Mutations in an antibody Fv modelled against a Bacillales TnsA-domain protein

Target, a TnsA endonuclease C-terminal domain-containing protein, possibly one domain of it: MTEKQLPRQLAKNIEWVRETLLEGAEGKLDKESLSVVMLRFLLENDELPIREVLKQFDKTEELQKGTGLFLFRYLIAKKELIIDMTKKIDLSSKVSDLLI

Starting Fv: VH: QVHLQQSGAELMKPGASVKISCKATGYEKLLSAQEWVKQRPGHGLEWLGEIFMGSGFTHYNEKFKGKATFTTDTSSNTAYMQLSSLTSEDSAVYYCSRREFRGRFAYWGQGTSVTVSS VL: DIVMTQATPSIPVTPGESVSISCRSNKSVEGYPYGYNLYWFLQRPGQSPRLLIFRGTNRASGVPDRFSGSGSGTAFTLRISRVEAADVGIYFCLQNYSTYSTFGAGTKLELK

A model of the two together, with the target as the first chain:
Amino acid sequence: MTEKQLPRQLAKNIEWVRETLLEGAEGKLDKESLSVVMLRFLLENDELPIREVLKQFDKTEELQKGTGLFLFRYLIAKKELIIDMTKKIDLSSKVSDLLI
Amino acid sequence: QVHLQQSGAELMKPGASVKISCKATGYEKLLSAQEWVKQRPGHGLEWLGEIFMGSGFTHYNEKFKGKATFTTDTSSNTAYMQLSSLTSEDSAVYYCSRREFRGRFAYWGQGTSVTVSS
Amino acid sequence: DIVMTQATPSIPVTPGESVSISCRSNKSVEGYPYGYNLYWFLQRPGQSPRLLIFRGTNRASGVPDRFSGSGSGTAFTLRISRVEAADVGIYFCLQNYSTYSTFGAGTKLELK
Repeated sequence: MTEKQLPRQLAKNIEWVRETLLEGAEGKLDKESLSVVMLRFLLENDELPIREVLKQFDKTEELQKGTGLFLFRYLIAKKELIIDMTKKIDLSSKVSDLLI
Repeated sequence: QVHLQQSGAELMKPGASVKISCKATGYEKLLSAQEWVKQRPGHGLEWLGEIFMGSGFTHYNEKFKGKATFTTDTSSNTAYMQLSSLTSEDSAVYYCSRREFRGRFAYWGQGTSVTVSS
Repeated sequence: DIVMTQATPSIPVTPGESVSISCRSNKSVEGYPYGYNLYWFLQRPGQSPRLLIFRGTNRASGVPDRFSGSGSGTAFTLRISRVEAADVGIYFCLQNYSTYSTFGAGTKLELK
């Protein structure tokens, strides 16, 4: 990633998370309750790849595949989870390496 | 490097409320959970719950809902626990403990003794 | 709820001996999502608890290698080789696997 690409990566990451804030997105999902559970999952499993944590969250909470990823994006958009938005969001990264 | 400093001992009357503090200094994290633990003689350690410092989301042990209330002041990196409607069963040492992100560590405060006189 | 049982409330020990402290859960804490959410603490007289072992087997920073954690499923062990007088205190296990964290009742290690 060159210095010329930093603004583009930031824009891509913003685009990737902001759609979860649209009214009606995942409308029946209890975002608040599940967000607490998600934060606990992330904190407890900080040495695991994010993709694996999100996959296990879906299984454990008996949710539709992809729900954990939606909540992850939602929490970033809400600034409840903080990441370096200037870098590529690599879900194969350890939780502790990606999240601040 | 992280230090948790708790407020001092409290001598309380039944029916009162008390608020104890836990201030973190040293290393600051945006995602961390402040946990609270009760220790009475003969009862071991009981987990009361946690609060996430950045978001303010709380998670209570059901046994202590209504008894304990957690809050934070992120500007001072301080967590608070209020105990309401005190009885003699609330007499204990209360610890704060923090688990930071990337933390396989728990940091513990020195404890705050609460004594509820009959 | 996950109940943590430490069946032995006290273990008398002579310095230099090895000792094992057991902790059992009523439900598995293994393999979720990977590894164990089981922790060991020591509380020395007059002090706050100190983390010894996290995630079943990993020593916390500054903990000597004579402390080791092992176990699987519902049965976990803290082993202390070459016990020293400074190891006296109460050892607690904790599970942080479910929505609640729960402690075992503790096992006191005391000199004969």

The site centred on a target helix carrying Leu39, Arg40, Leu43 and Glu44, and the following loop from Asn45 to Leu48. Binder residues are marked VH or VL and numbered sequentially along each chain; unmarked residues are the target's. All structures were predicted, and every outcome came from comparing modelled interfaces, with nothing measured. Each design was built on and compared with the best so far, called the reference, initially the starting Fv.

Design 1 made VL N96H in CDR-L3, where the asparagine hydrogen-bonded to Arg40. Predicted affinity fell sharply. The model could not place the variant confidently, but a bulkier ring may have been a poor substitute for the small amide beside the arginine.

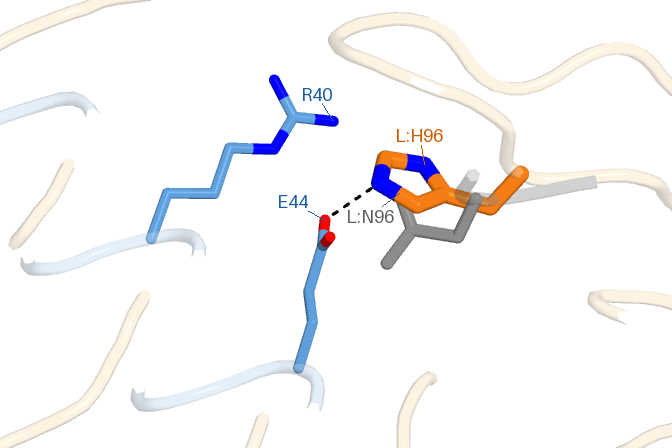
VL N96H near Arg40 and Glu44, with the old side chain in gray, the new one in orange and target residues in blue. These views use one predicted model apiece and draw its polar contacts as dashes; the text follows the consensus of the predictions, so the two can differ.

Design 2 tried VL Y32I, replacing a CDR-L1 tyrosine that lay against Phe41 and Gln56. Computed binding was essentially unchanged. The isoleucine only grazed Gln56, suggesting that the ring's packing had contributed little.

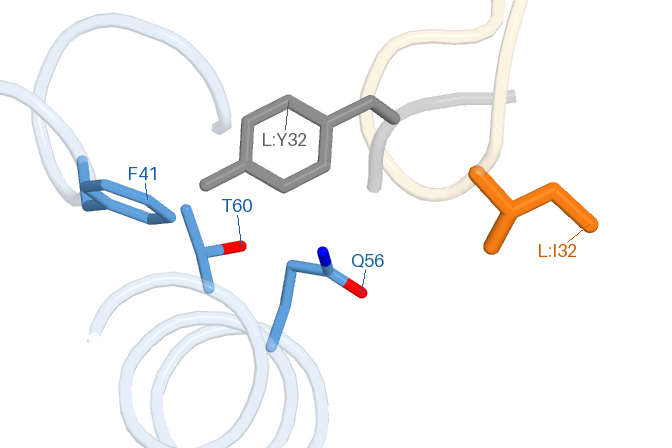
VL Y32I with Phe41, Gln56 and Thr60.

Design 3 combined VH F101E, VL P33Y and VL N96Y. VH Phe101, in CDR-H3, had nestled against Leu42, Leu43, Val95, Ser96 and Leu99; VL Pro33 met Asn45, Leu48 and Gln56; and VL Asn96 bonded to Arg40. Computed binding went down, and no reliable pose emerged. A charge in a largely hydrophobic patch could have been costly, as could either large tyrosine.

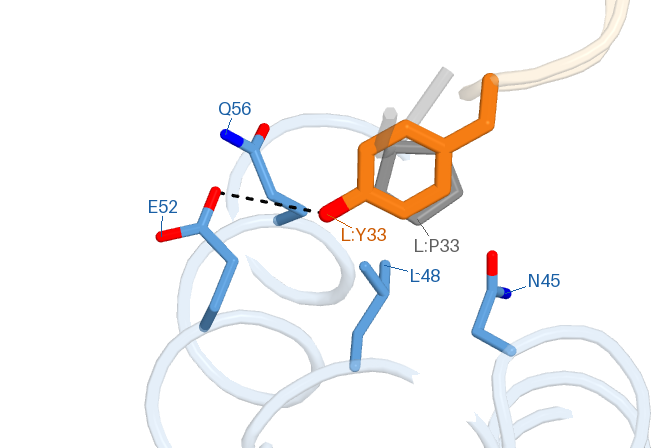
VL P33Y with Asn45, Leu48, Glu52 and Gln56.

Design 4 changed that CDR-L1 proline alone, with VL P33I, at its contact with Asn45, Leu48 and Gln56. Predicted affinity fell steeply. The pose was uncertain, but since isoleucine is also nonpolar, the proline's compact shape or its restraint on the loop probably mattered.

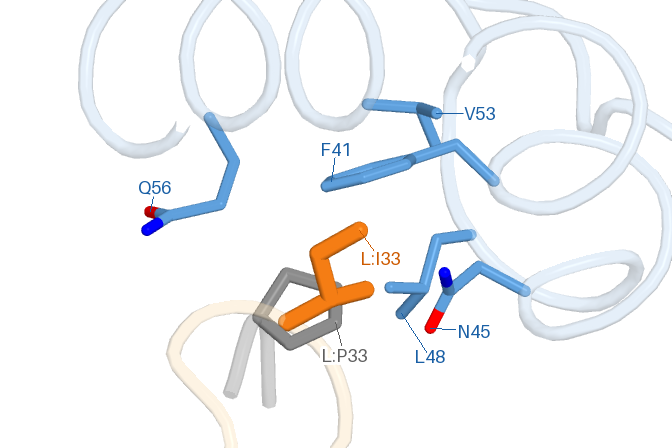
VL P33I laid onto the reference pose, with Phe41, Asn45, Leu48, Val53 and Gln56.

In design 5, VH L31I altered a CDR-H1 leucine that brushed Leu39, Leu43, Leu81 and Ile100. Computed binding went down. With no dependable pose, the contacts did not explain why moving a side-chain branch should matter.

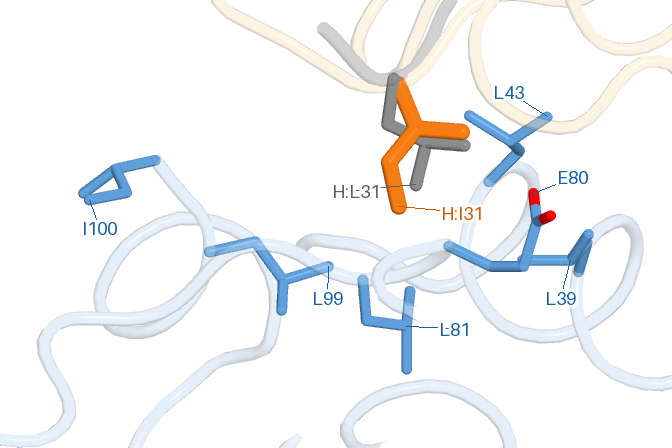
VH L31I with Leu39, Leu43, Glu80, Leu81, Leu99 and Ile100.

Design 6 brought together VH E100L, VH F101L and VL Y34F. VH Glu100 had lightly touched Leu43, VH Phe101 occupied the patch around Leu42 and Leu99, and VL Tyr34 skimmed Leu48. Predicted affinity fell. The variant had no confident placement, and the loss could not be assigned to any one mutation.

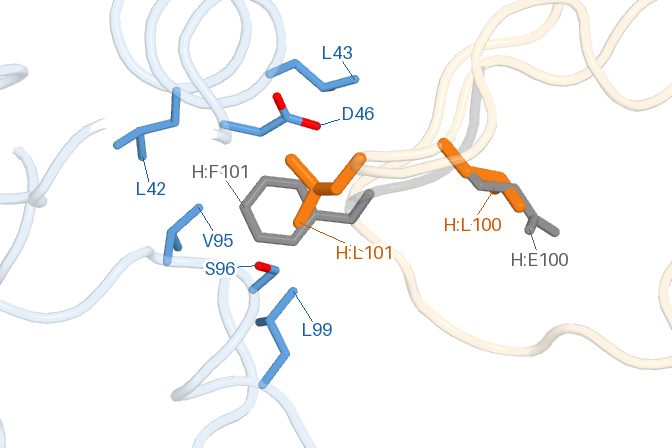
VH F101L and E100L with Leu42, Leu43, Asp46, Val95, Ser96 and Leu99.

Design 7 carried VH F52H, VH R99K and VL R55H. VH Phe52, in CDR-H2, had covered Leu39, Arg40 and Leu43. VH Arg99 rested on Leu43 and paired with Glu44, while VL Arg55, in CDR-L2, paired with Glu47. Computed binding went down a long way, leaving no trustworthy pose. Making a hydrophobic contact more polar while disturbing salt bridges was a plausible cause, though the effects were inseparable.

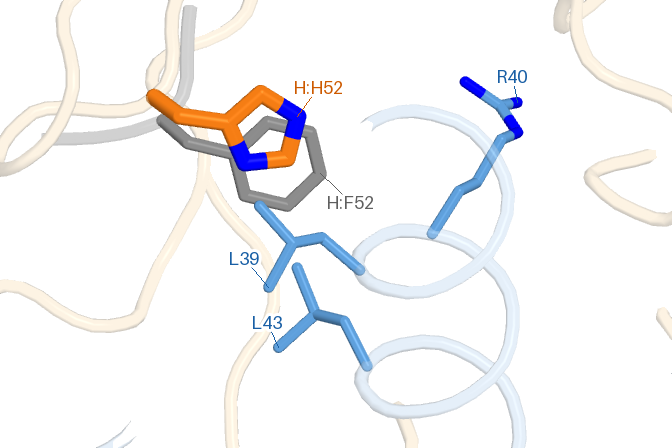
VH F52H laid onto the reference pose, with Leu39, Arg40 and Leu43.

Design 8 used VL Y34W to enlarge the CDR-L1 residue that skimmed Leu48. Predicted affinity held level. The tryptophan hydrogen-bonded to Asn45 and lay along Asn45, Glu47 and Leu48, while VH Arg102 and VH Arg104 gained salt bridges to Asp46 and Glu44. These additions brought no evident benefit, and the starting Fv remained the reference.

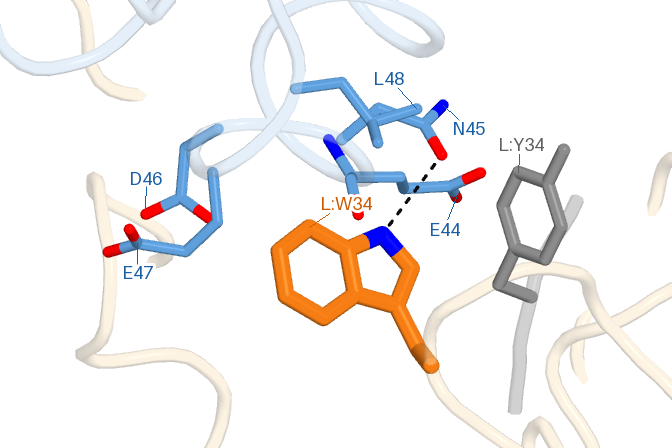
VL Y34W, with the old binder laid onto the new pose, beside Glu44, Asn45, Asp46, Glu47 and Leu48.

Design 9 introduced VL T99R in CDR-L3, where the threonine just reached Arg40. Computed binding went up, and this became the reference. The arginine formed a salt bridge with Glu61, hydrogen-bonded to Ser33 and leaned on Val37; VL Tyr39 also gained a hydrogen bond to Glu44. A long, positive side chain apparently reached an acidic partner that threonine could not.

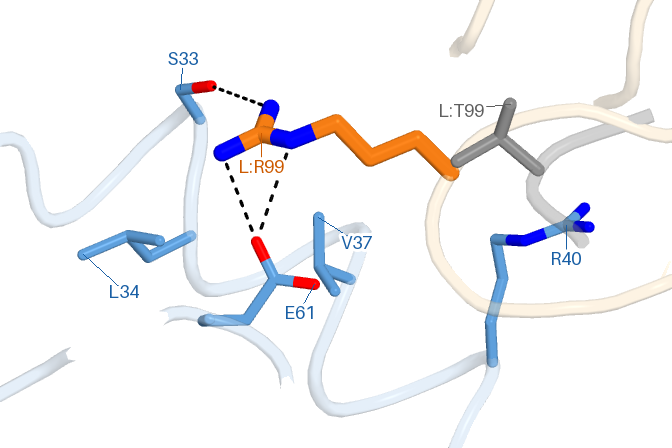
VL T99R with Ser33, Leu34, Val37, Arg40 and Glu61.

Design 10 made VL Y34S, removing a ring that now rested on Leu48. There was no real change in predicted affinity, although the serine made no lasting target contact. Since both tryptophan and serine were tolerated, this position seemed to contribute little.

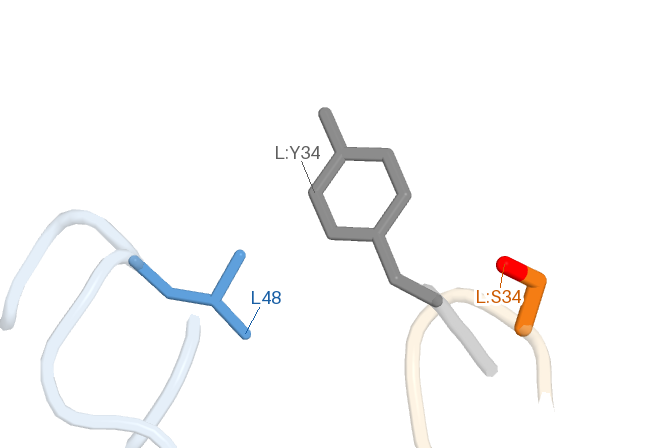
VL Y34S with Leu48.

Design 11 combined VH E100Q, VL Y97I and VL Y100G. VH Glu100 had grazed Leu43, while in CDR-L3, VL Tyr97 lay on Thr60 and VL Tyr100 grazed Arg40. Computed binding stayed about the same. The glutamine still brushed Leu43, but neither new VL residue held the target. VL Tyr39 lost its Glu44 bond, and VL Arg99 let go of Ser33 and Val37, hinting that its Glu61 salt bridge was the more useful interaction.

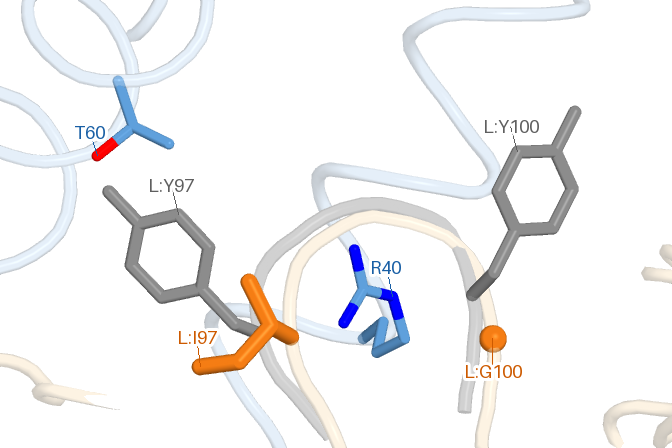
VL Y97I and Y100G with Arg40 and Thr60.

Design 12 paired VH F52L with VL Y32L. In the reference, VH Phe52 sat on Leu39 and Arg40, and VL Tyr32 on Gln56. Predicted affinity rose sharply, and both mutations entered the reference. VL Leu32 kept the Gln56 contact, while VH Leu52 met Val36, Leu39 and Glu80. VH Glu50 gained packing on Val36, VH Ser55 gained hydrogen bonds to Glu80, and VH Phe57 left Val36, Leu39 and Glu80. The smaller hydrophobic residue may have let CDR-H2 settle differently against the helix, but neither mutation was tested alone.

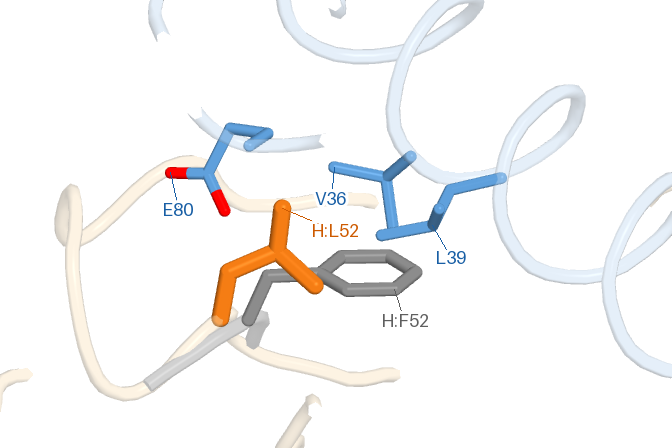
VH F52L, with the old binder laid onto the new pose, beside Val36, Leu39 and Glu80.

Design 13 made VH G54T, T58S and F101L. In CDR-H2, VH Gly54 had scarcely touched Glu80 and VH Thr58 hydrogen-bonded to Glu32; VH Phe101 lay against Leu43, Asp46 and Leu99. Computed binding went up, so all three were carried into the reference. VH Thr54 packed against Lys79 and Glu80 and made a backbone hydrogen bond with Glu80, which also gained VH Ser32 as a partner. VH Ser58 lost the Glu32 bonds, and VH Leu101 only brushed Leu43 and Leu99. A firmer hold on the Glu80 loop may have outweighed those losses, though no mutation was isolated. VH F101L had also been in design 6, with different companions and the opposite result.

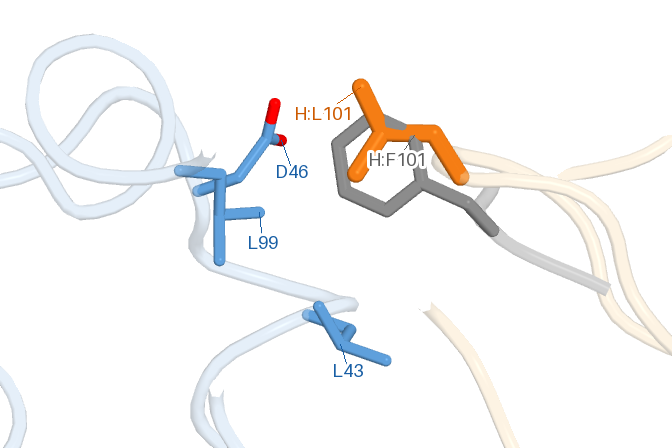
VH F101L with Leu43, Asp46 and Leu99.

Design 14 joined VH L31Y and R99H. Both original residues packed against Leu43, and VH Arg99 also formed a salt bridge with Glu44. Predicted affinity fell. The tyrosine reached Leu39 as well as Leu43, but the histidine had no stable contact, and VH Ser32 lost its Glu80 bond. Being shorter and mostly neutral, histidine was probably a poor partner for Glu44.

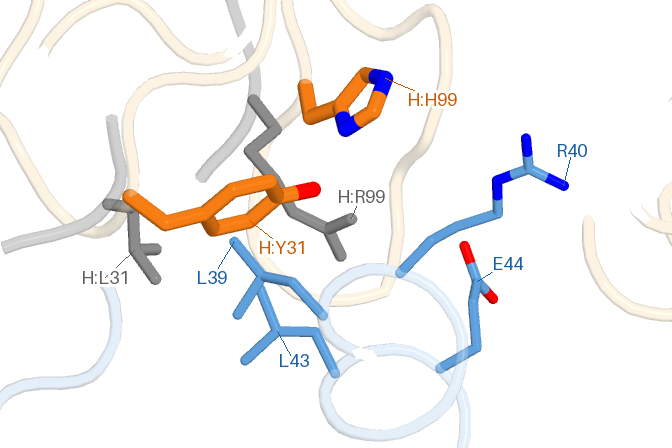
VH L31Y and R99H with Leu39, Arg40, Leu43 and Glu44.

Design 15 combined VH F57N with VH R99H. VH Phe57 had spread across Glu32, Ser35, Tyr74 and Lys78, and VH Arg99 contacted Leu43 and Glu44. Computed binding went down. The asparagine touched Glu32 and hydrogen-bonded to Ser35 but gave up Tyr74 and Lys78. The histidine kept Leu43 without the salt bridge. That loss, shared with design 14, pointed to the Glu44 pairing, although the accompanying mutations could also have hurt.

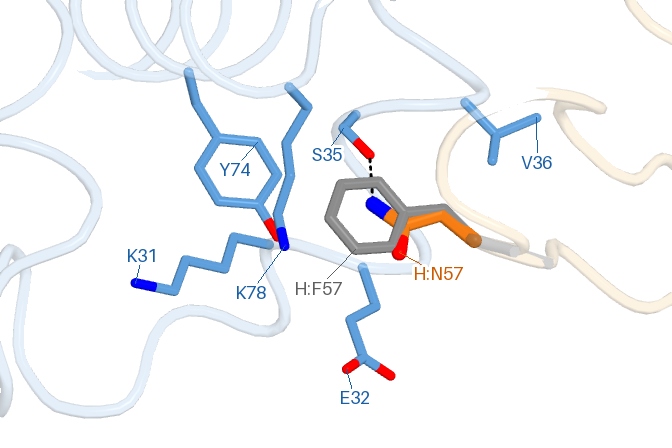
VH F57N with Lys31, Glu32, Ser35, Val36, Tyr74 and Lys78.

Design 16 tried VL G31N and N37A, at CDR-L1 positions without steady target contacts. Predicted affinity hardly moved. VL Asn31 hydrogen-bonded to Gln56, VL Ala37 stayed clear of the target, and VL Ser98 gained a bond to Glu61. Such polar contacts may have done little more than replace bonds to water.

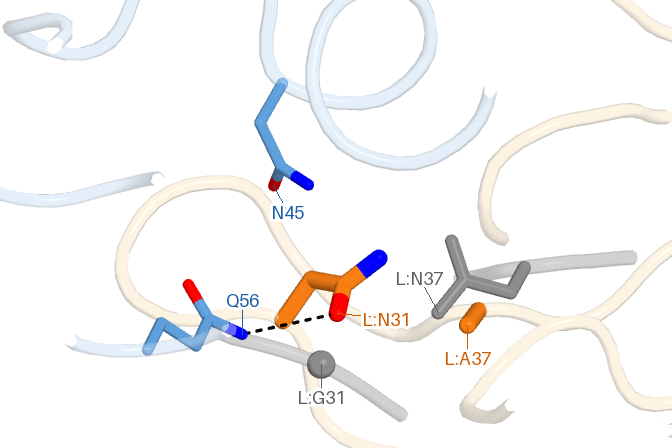
VL G31N and N37A with Asn45 and Gln56.

In design 17, VH A33S added a hydroxyl at a CDR-H1 position that made no consistent target contact. Computed binding was much as before. VH Arg104 gained packing on Glu44, but the serine found no target partner, which probably explained the neutral result.

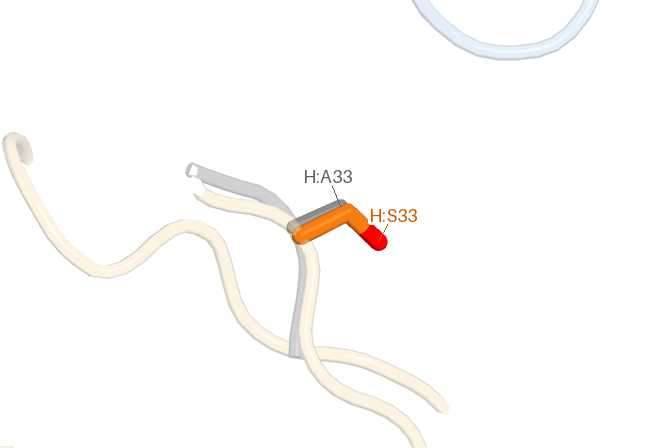
VH A33S, with no target residue close enough to be drawn.

Design 18 combined VH R99M, VH L101M and VL R99E. VH Arg99 had contacted Leu43 and paired with Glu44, VH Leu101 had brushed Leu43 and Leu99, and VL Arg99 had paired with Glu61 while touching Val37 and bonding to Arg40 through the backbone. Predicted affinity fell steeply. VH Met99 packed on Arg40 and Leu43, and VH Met101 on Leu43, Asp46 and Leu99. VL Glu99 kept the Val37 and Arg40 contacts and made a backbone bond with Glu61, but placed like charges close together. Both salt bridges were gone, as was the VH Ser32 bond to Glu80. Lost charge pairing and new repulsion likely outweighed the added packing.

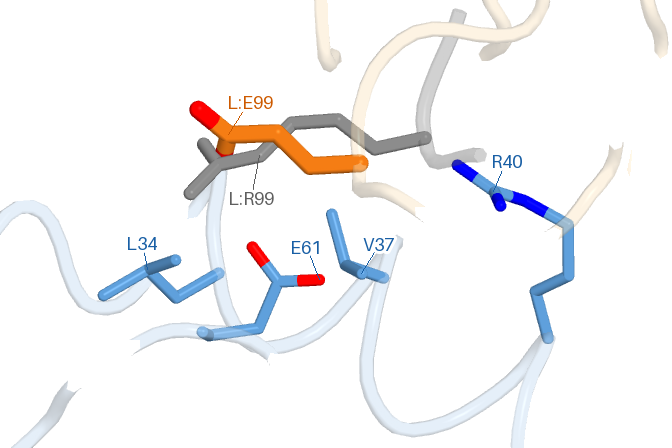
VL R99E with Leu34, Val37, Arg40 and Glu61.

The best overall was design 13, with a confidently modelled interface and predicted affinity far above the start. It carried VH F52L, G54T, T58S and F101L, and VL Y32L and T99R.

Final Fv: VH: QVHLQQSGAELMKPGASVKISCKATGYEKLLSAQEWVKQRPGHGLEWLGEILMTSGFSHYNEKFKGKATFTTDTSSNTAYMQLSSLTSEDSAVYYCSRRELRGRFAYWGQGTSVTVSS VL: DIVMTQATPSIPVTPGESVSISCRSNKSVEGLPYGYNLYWFLQRPGQSPRLLIFRGTNRASGVPDRFSGSGSGTAFTLRISRVEAADVGIYFCLQNYSRYSTFGAGTKLELK

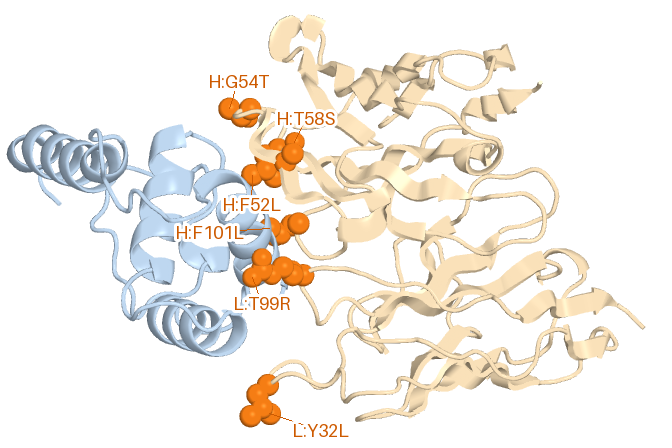
The whole final complex, with the target in pale blue, the binder in pale orange and side chains that differ from the start as orange spheres.

The predictions favored a binder that covered the helix's hydrophobic residues and matched the surrounding charges. Arginine suited VL 99, facing Glu61, the only gain traced to a single mutation. The best design also kept arginine at VH 99 for Glu44 and at VL 55 for Glu44 and Asp46, while VH Arg102 paired with Glu47 and VH Glu50 with Arg40. Leucines at VH 52 and VH 31 covered Val36, Leu39 and Leu43, and VH Phe57 reached Tyr74 and Lys78. Small hydroxyl-bearing residues at VH 32, 54 and 55 held Glu80 through side-chain and backbone bonds. Much of this support came from combined mutations or modelled contacts alone.

The predictions also favored keeping VL Pro33 against Leu48 and the small amide of VL Asn96, which finally bonded to Glu44. They argued against bulkier residues at those positions, isoleucine at VH 31 and, less directly, replacing VH Arg99 or putting an acid beside Glu61. Extra contacts from VL 31 or VL 34 brought no clear gain in computed binding.